# A nanobody against the YcgL domain-containing protein P873_08430

The target is the YcgL domain-containing protein P873_08430 from Xanthomonadales, and the binder is a nanobody.

Target sequence: MQAFVYKSLRRQGSYLYLARRDDFSTVPEPVLAPLGRLEFVLEFALTADRRLAQADPAVVRRNLTDRGFHLQVPPTMPDPMVDG

Starting nanobody: QVQLVESGGGLVQPGGSLRLSCAASGSSLDIQKAGWYRQAPGEQRESVASMVYLVPVDYADSVKGRFTISRDNAKNTVALQMNSLKPEDTAVYYCHARIDSLGRVGDYWGQGTQVTVSS

A model of the two together, with the target as the first chain:
């Protein structure tokens, strides 16, 4: 399957993967709104052997199939007051 | 002002593993492309692995299945995990990146790190 990758200009380090080019209609507003402007950066074939730099490709493929999108955010430090 | 610094090279036995790291420093960095290249004495520099943003796009046939390129966006680092190392992997390894810094796009190279695979 093909995947279409967009970078967030507002939230540097966040990337949105779509199953169809420019089809943001599948992305819930609470996910989409904080990303601000999105810039298309590449299209690639998400094959069974594809490895990704920060994501499990099986998870990405499942999310694209089931929901039409996958959101990749940079790691965040857990809040020690909440995550005991 | 953008600099790339490689680390993680060294001497390792055949079948061993090394992890190379390439740290980018500078202001407001957007790493668009990154890759690892290597050069053995008397040989031409060859591409080993490359990626565009978070997506690995190419590996040399001689390293497929053994080497993995990865990236940590939060730390502006690019890594090369090298497993099942062979004597023919002996070379100086160079990091390359195409980086947008403050609206200026440039290609940058590190100084190189020596990897030696020998008993």
């Amino acid at each position: 399957m093909q995947a279409f990758v967009y970078k967030s200009l507002r939230r540097q380090g966040s990337y949105l993967y779509l199953a169809r080019r420019d089809d943001f209609s599948t992305v819930p507003e609470p996910v989409l709104a904080p990303l601000g402007r999105l810039e298309f950066v590449l299209e690639f074939a998400l094959t069974a052997d594809r490895r990704l730099a920060q994501a499990d490709p099986a998870v990405v493929r499942r999310n694209l199939t089931d929901r039409g999108f996958h959101l990749q955010v940079p790691p965040t430090m857990p809040d020690p007051m909440v995550d005991g | 002002q953008v600099q790339l610094v490689e680390s993680g090279g060294g001497l390792v036995q055949p079948g061993g593993s090394l992890r190379l790291s390439c740290a980018a420093s500078g202001s407001s960095l957007d790493i668009q492309k990154a890759g690892w290249y290597r050069q053995a004495p008397g040989e031409q520099r060859e591409s080993v692995a490359s990626m565009v943003y978070l997506v690995p796009v190419d590996y040399a046939d001689s390293v497929k299945g053994r080497f993995t390129i990865s990236r940590d966006n939060a730390k502006n680092t690019v890594a090369l995990q090298m497993n099942s190392l062979k004597p023919e992997d002996t070379a100086v390894y160079y990091c390359h990146a195409r980086i947008d810094s403050l609206g200026r796009v440039g290609d940058y190279w590190g100084q190189g790190t020596q990897v030696t695979v020998s008993s």

The structures and binding outcomes described here all come from a structure prediction model; none has been measured in a laboratory.

## CDR2, positions 53 to 56

The first variant carries Y53→R + V55→I + P56→V, three edits close together in the nanobody's CDR2 loop. The starting design has no reliable predicted placement on the target, so the old residues have no contacts to describe. The variant is expected to be a much stronger binder, and it becomes the best design so far. Binder I55 now sits among the target's V5, Y15, Y17, L42 and F44, and its backbone hydrogen-bonds with the backbone of A53. V56 rests on L42, F44 and the side chain of R50. R53 lies against Y15 and V41, although its positive charge is close to that of the target's K7. Apolar side chains plausibly suit this largely apolar patch, but the three edits arrive together and cannot be credited separately.

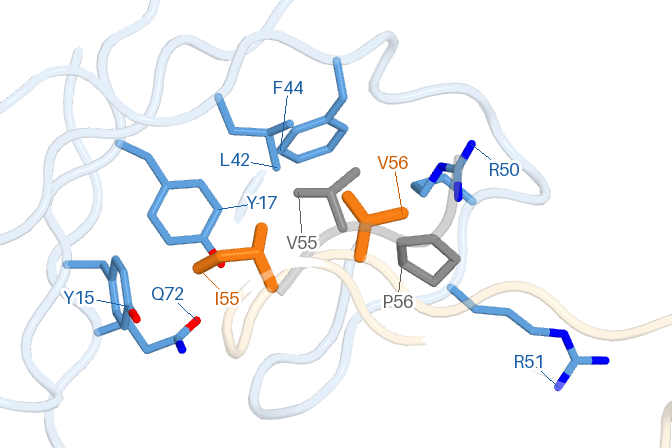
Close-up of V55→I and P56→V, with the old side chains in gray, the new ones in orange and the target's residues, including Y15, L42, F44 and R50, in blue. These views use one predicted model apiece and draw its polar contacts as dashes; the description keeps to bonds found in a majority of the models.

The next variant combines D30→E + V52→A + V56→I. In the best design so far, D30, in CDR1, forms a salt bridge with the target's K7. V52 touches L42, and V56 covers L42, F44 and R50. The combination is predicted to be severely damaging, and the best design so far stays as it was. The model finds no dependable placement, so there are no new contacts to compare. A52 is smaller than valine and offers less apolar surface to L42, which may contribute, but the three edits cannot be separated.

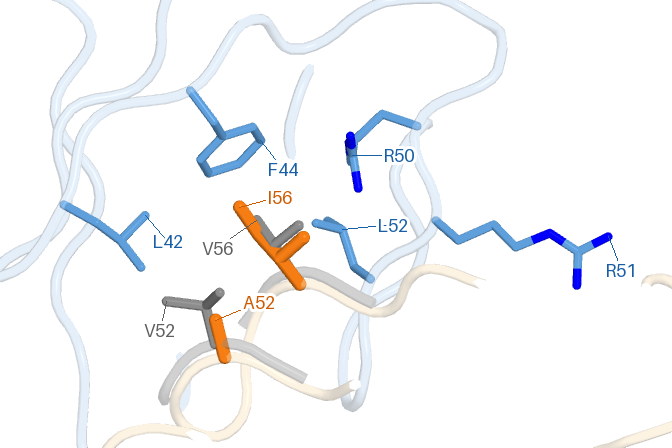
Close-up of V56→I and V52→A, beside the target's L42, F44, R50, R51 and L52.

A variant with the single edit V56→L follows. V56 lies on the target's L42, F44 and R50. The edit is predicted to be advantageous, by a plain margin, and L56 is carried forward. It meets the same three target residues as before. Leucine is one carbon larger than valine, so it may cover the apolar surface somewhat better, though the unchanged list of contacts does not prove it.

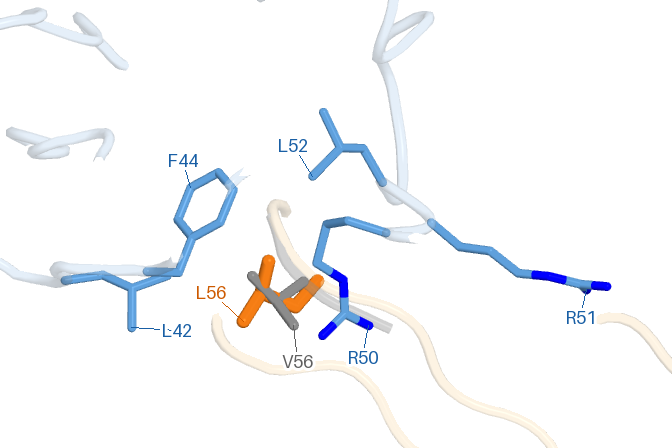
Close-up of V56→L, beside the target's L42, F44, R50, R51 and L52.

## The later part of CDR2, beside R50 to A53

L56→I + Y59→W come next. L56 covers L42, F44 and R50, while Y59, near the end of CDR2, only grazes the target's R51. This variant is expected to be a far weaker binder and is set aside. Its predicted placement is too uncertain to read contacts from. Isoleucine has the same number of carbons as leucine but branches nearer the backbone, so its shape may suit the site less well; the bulkier W59 could equally be at fault.

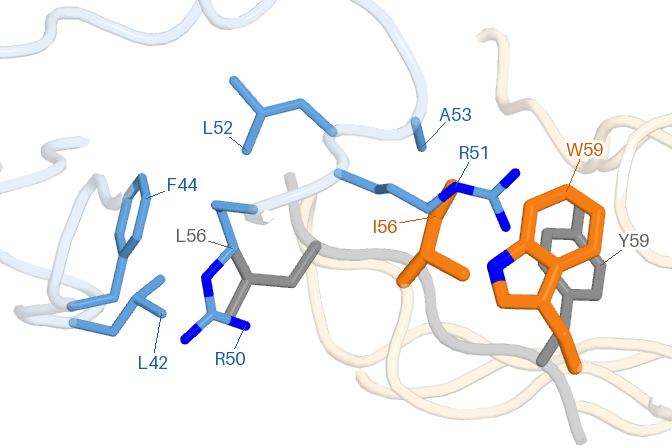
Close-up of L56→I and Y59→W, beside the target's L42, F44, R50, R51, L52 and A53.

Another variant makes M51→S + I55→L + L56→V. Here M51 touches the target's A53, I55 occupies the patch formed by V5, Y15, Y17, L42 and F44 while pairing backbone to backbone with A53, and L56 lies on L42, F44 and R50. Together the edits are predicted to be highly damaging, and the best design so far is kept. No trustworthy pose remains. Since V56 was present in an earlier best design and trailed L56 only by a plain margin, the larger loss here probably owes more to S51, to L55 or to both.

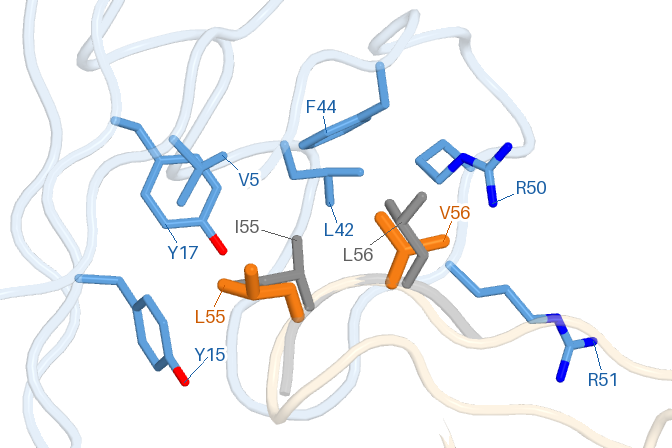
Close-up of I55→L and L56→V, beside the target's V5, Y15, Y17, L42, F44, R50 and R51.

V57→F is tried alone. V57 is held largely through its backbone, which hydrogen-bonds to the target's R50 and to the backbone of R51, while its side chain lies near R51, L52 and A53. The edit is predicted to be strongly damaging, and V57 stays. The model no longer places the binder with any certainty. Phenylalanine is much larger than valine, and its bulk may not fit where the two chains run so close.

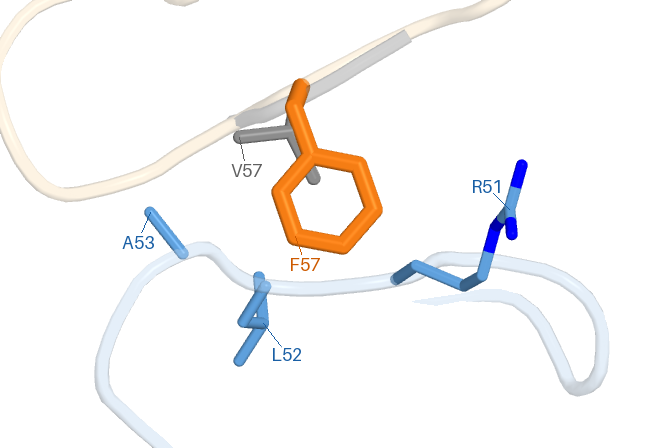
Close-up of V57→F, beside the target's R51, L52 and A53.

## Positions 53 to 56, between K7 and F44

This variant pairs R53→W + I55→D. R53 rests on Y15 and V41 near the like-charged K7; I55 fills the apolar patch from V5 to F44 and bonds through its backbone to A53. The pair is expected to make a much weaker binder, so neither edit is carried forward. The predicted pose is lost. A negative charge at position 55 would face mostly apolar side chains, a likely cause of trouble, although W53 has not been tested separately.

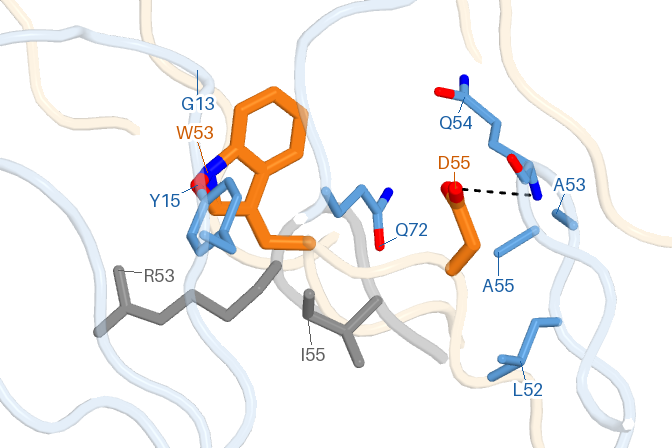
Close-up of I55→D and R53→W, with target residues including Y15, A53, Q54 and Q72.

I55→V, a single edit, restores the starting residue at this position. I55 touches V5, Y15, Y17, L42 and F44 and shares a backbone hydrogen bond with A53. The variant is predicted to be a plainly stronger binder and becomes the best design so far. V55 keeps every one of those contacts, including the bond to A53. Valine is one carbon smaller, so it may sit in the patch with less crowding.

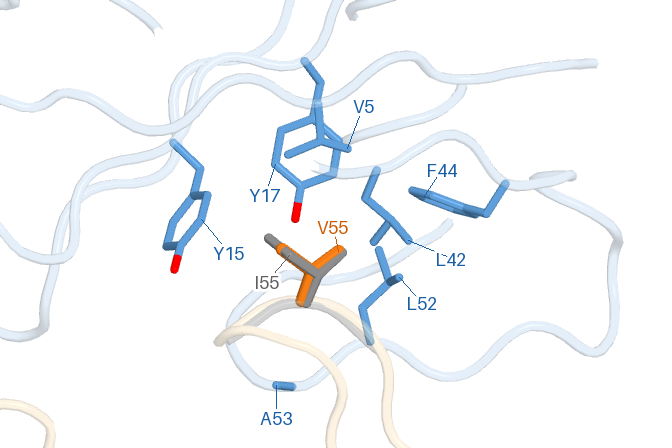
Close-up of I55→V, beside the target's V5, Y15, Y17, L42, F44, L52 and A53.

Next comes L54→W. L54 rests on the target's Y15, and its backbone hydrogen-bonds to Q72. The edit is predicted to be damaging, plainly but not drastically, and L54 remains. W54 has only light contact with Y15 and A53, and the bond to Q72 is gone. Elsewhere, R53 gains L42 but leaves Y15, V52 comes away from L42, and the salt bridge between D30 and K7 disappears. The larger tryptophan may push the loop out of its earlier position.

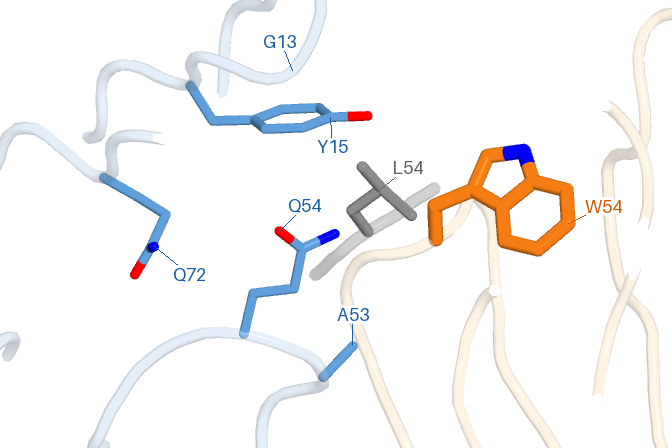
Close-up of L54→W, beside the target's G13, Y15, A53, Q54 and Q72.

A triple variant follows: R53→W + V55→M + L56→E. The residues replaced are R53 on Y15 and V41, V55 in the apolar patch with its backbone bond to A53, and L56 on L42, F44 and R50. The variant is expected to be a far weaker binder, leaving the best design so far in place. No firm placement survives. E56 could in principle attract R50, but it also brings a charge to the apolar L42 and F44, which probably disfavors it; the other two edits may share the blame.

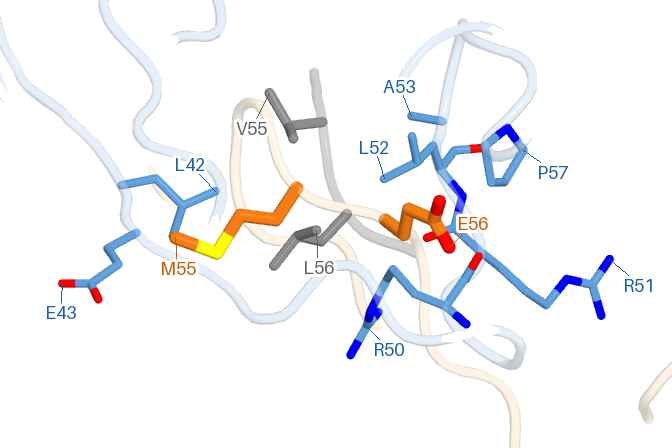
Close-up of V55→M and L56→E, with the variant laid onto the earlier design's pose and target residues including L42, R50, R51 and A53.

L56→M is then tested alone. L56 covers L42, F44 and R50. The edit is predicted to be damaging by a plain margin, so leucine is retained. M56 touches the same three target residues, and the contacts therefore do not explain the loss. Methionine's longer, more flexible side chain may pay a higher price for being held still.

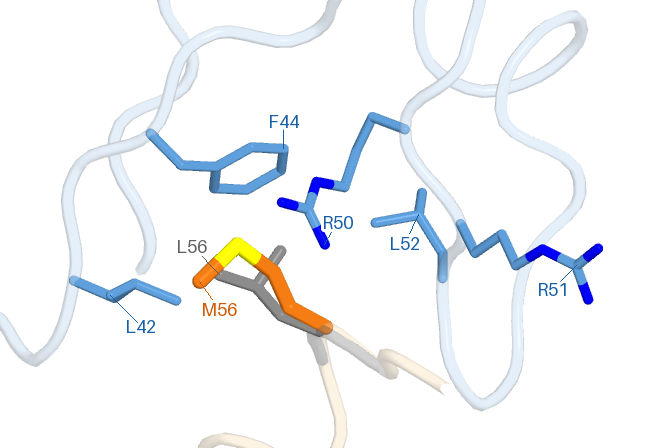
Close-up of L56→M, beside the target's L42, F44, R50, R51 and L52.

## CDR1 near K7, and its CDR2 neighbors

D30→G removes the side chain that forms the salt bridge with the target's K7. The variant is expected to be a plainly weaker binder, and D30 is kept. G30 has no lasting contact with the target, and V55 loses its touch on F44. As this is a single edit, the missing negative charge opposite K7 is the likeliest reason.

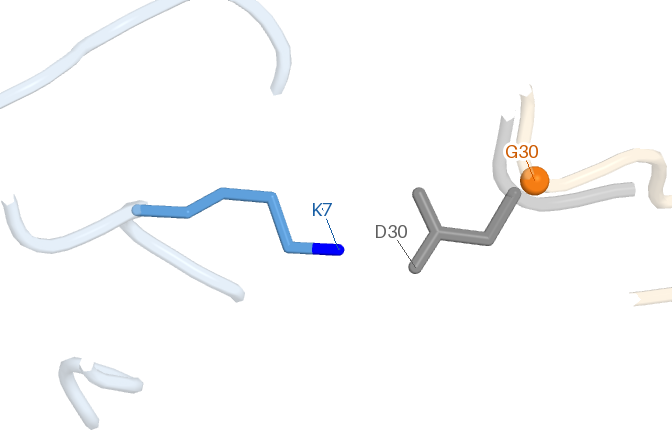
Close-up of D30→G, beside the target's K7.

R53→K + L54→V are made together. R53 rests on Y15 and V41 close to K7, and L54 sits on Y15 with its backbone bonded to Q72. The pair is predicted to be severely damaging and is not carried forward. K53 touches V41 and L42 but no longer Y15, while V54 makes only faint contact with Y15, A53 and Q54. The bond to Q72 and the salt bridge from D30 to K7 both vanish, V52 leaves L42, and V55 leaves Y15. Valine's shorter side chain may anchor the loop less well, but K53 cannot be excluded as a cause.

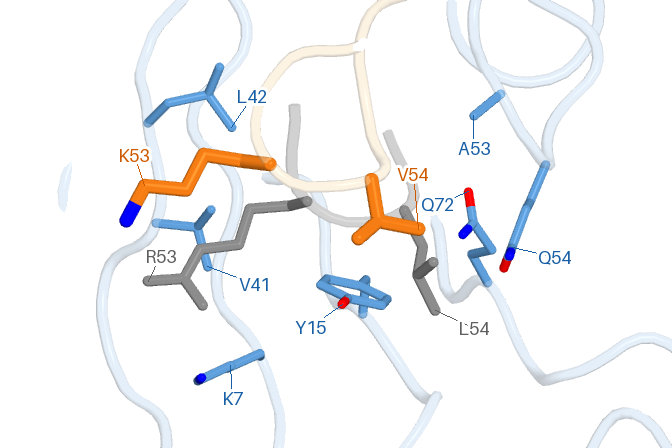
Close-up of R53→K and L54→V, with target residues including K7, Y15, V41, L42 and Q72.

Another variant makes V55→M + Y59→D. V55 fills the patch of V5, Y15, Y17, L42 and F44 and pairs with A53 through its backbone; Y59 now rests on the target's R51. The outcome is a much weaker predicted binder, and the best design so far is unchanged. The model offers no credible pose. M55 is longer than valine and may not fit the patch. D59 has a charge opposite to that of R51, yet any attraction is not enough to rescue the pair.

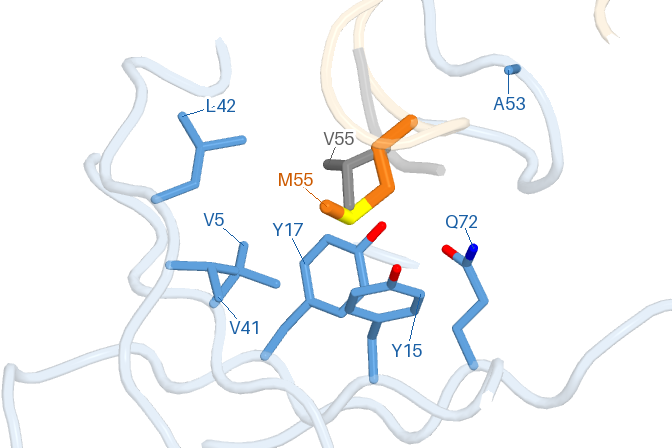
Close-up of V55→M, beside target residues including V5, Y15, Y17, L42 and A53.

D30→Y returns to the CDR1 position that forms the salt bridge with K7. This edit is predicted to be strongly damaging, and D30 stays. Y30 finds no lasting contact. L54 gains Q54, but V52 lets go of L42 and V55 of F44. Tyrosine lacks the negative charge that suits K7, and because the small, uncharged G30 costs less, the bulk of tyrosine may add to the harm.

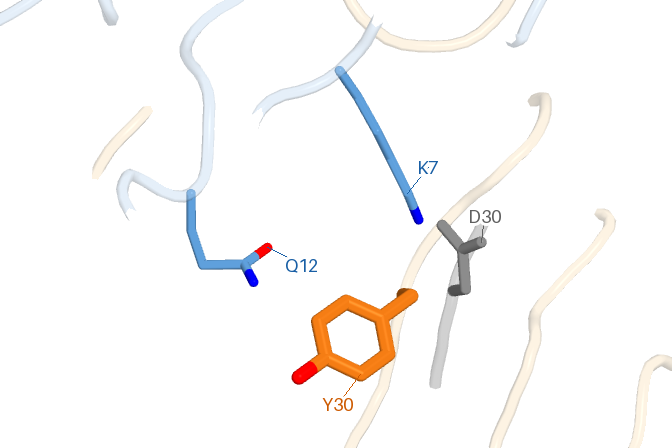
Close-up of D30→Y, beside the target's K7 and Q12.

## Along CDR2 and out to CDR3

L54→F + L56→R + Y59→F change three contact positions at once. L54 rests on Y15 and bonds to Q72 through its backbone, L56 covers L42, F44 and R50, and Y59 lies on R51. The variant is expected to bind far more weakly and is dropped. It has no settled pose to examine. R56 would bring a positive charge near the target's own R50 and onto apolar neighbors, a plausible problem, though the separate effects of F54 and F59 are unknown.

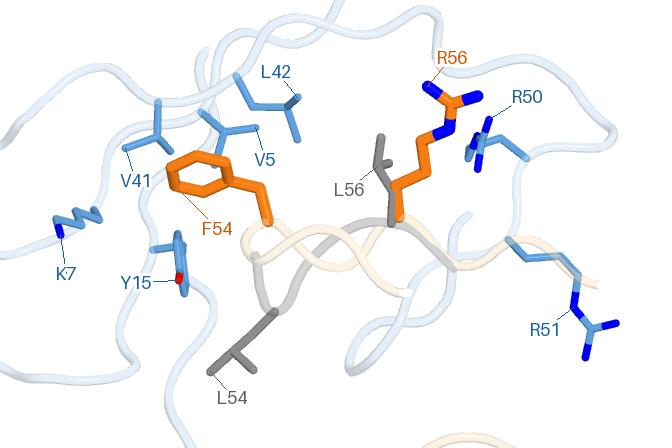
Close-up of L56→R and L54→F, with the variant laid onto the earlier design's pose and target residues including Y15, L42, R50 and R51.

V52→I + L54→E come next. V52 touches L42, and L54 rests on Y15 with its backbone bonded to Q72. Together they are predicted to be plainly damaging, and both old residues stay. I52 still meets L42, and E54 keeps both Y15 and the backbone bond to Q72; the one listed loss is Y59's contact with R51. These contacts only partly account for the result. The charge on E54 may be less welcome than leucine's apolar surface, but the edits are not separated.

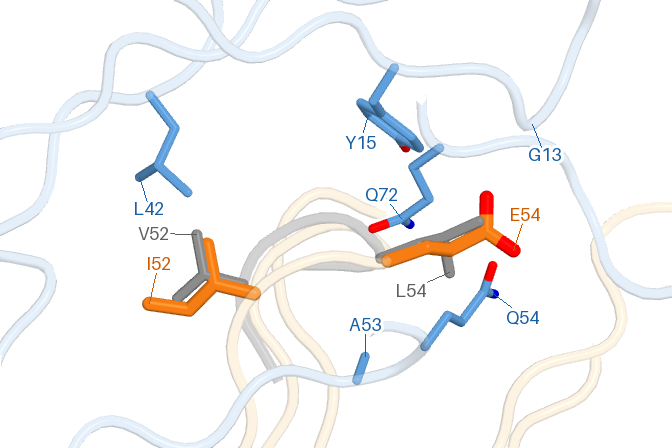
Close-up of L54→E and V52→I, with target residues including Y15, L42, A53 and Q72.

R53→Y + D100→N join a CDR2 edit to one in CDR3. R53 rests on Y15 and V41 near K7, whereas D100 has no lasting contact with the target. The pair is predicted to be advantageous by a plain margin and becomes the best design so far. Y53, the starting residue at its position, touches Y15, V41 and L42. The backbone of L54 adds a hydrogen bond to Y15 while keeping the one to Q72, though V55 loses F44. N100 still touches nothing steadily. Replacing a positive charge near K7 with a neutral aromatic ring is a likely benefit, but the contribution of N100 remains unresolved.

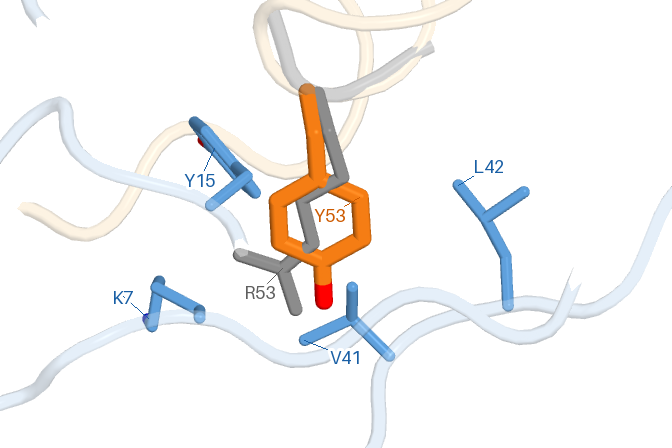
Close-up of R53→Y, beside the target's K7, Y15, V41 and L42.

## The resulting interface

Final design: QVQLVESGGGLVQPGGSLRLSCAASGSSLDIQKAGWYRQAPGEQRESVASMVYLVLVDYADSVKGRFTISRDNAKNTVALQMNSLKPEDTAVYYCHARINSLGRVGDYWGQGTQVTVSS

This last variant is the overall best and is expected to be a far stronger binder than the starting design. Positions 53 and 55 have returned to their starting residues, so only P56→L and D100→N separate the two sequences.

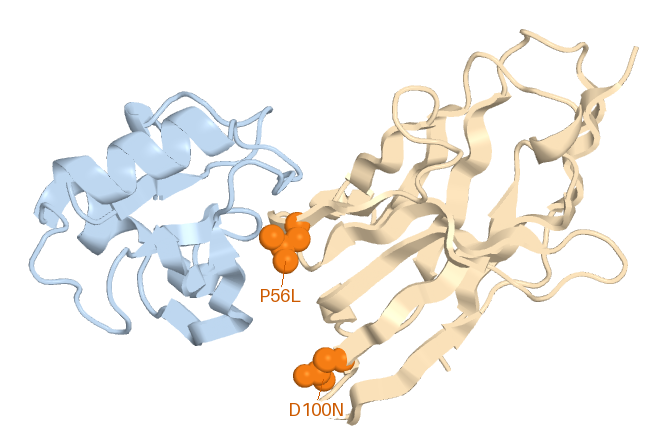
The whole final complex, with the target in pale blue, the binder in pale orange and the side chains that differ from the start shown as orange spheres.

## What this target wants from a binder

The predictions favor a CDR2 loop with compact apolar side chains at its center. At position 55, valine does better than isoleucine in a direct comparison, and the variants with leucine, methionine or aspartate all fail, though always alongside other edits. At 56, leucine surpasses both valine and methionine when each is compared alone. The starting proline is best avoided: replacing it is one of only two lasting changes, and the other makes no steady contact.

Beside this center, position 53 favors a neutral aromatic tyrosine over arginine near K7, with the caveat that D100→N came with it. Tryptophan and lysine there appear only in failed combinations. Position 54 favors leucine; tryptophan is damaging alone, while valine, phenylalanine and glutamate lose only in company. Position 57 needs a small side chain such as valine, because phenylalanine alone is strongly damaging.

Charge is useful where it has a partner. D30 should stay opposite K7, since glycine and tyrosine both weaken the predicted binding. D58 forms a salt bridge with the target's R50 and was never varied. M51 on A53, V52 on L42 and Y59 on R51 also look worth keeping, but their replacements were tested only in combinations. The main things to avoid are charges at 55 and 56, extra bulk at 57 and the loss of the negative charge at 30.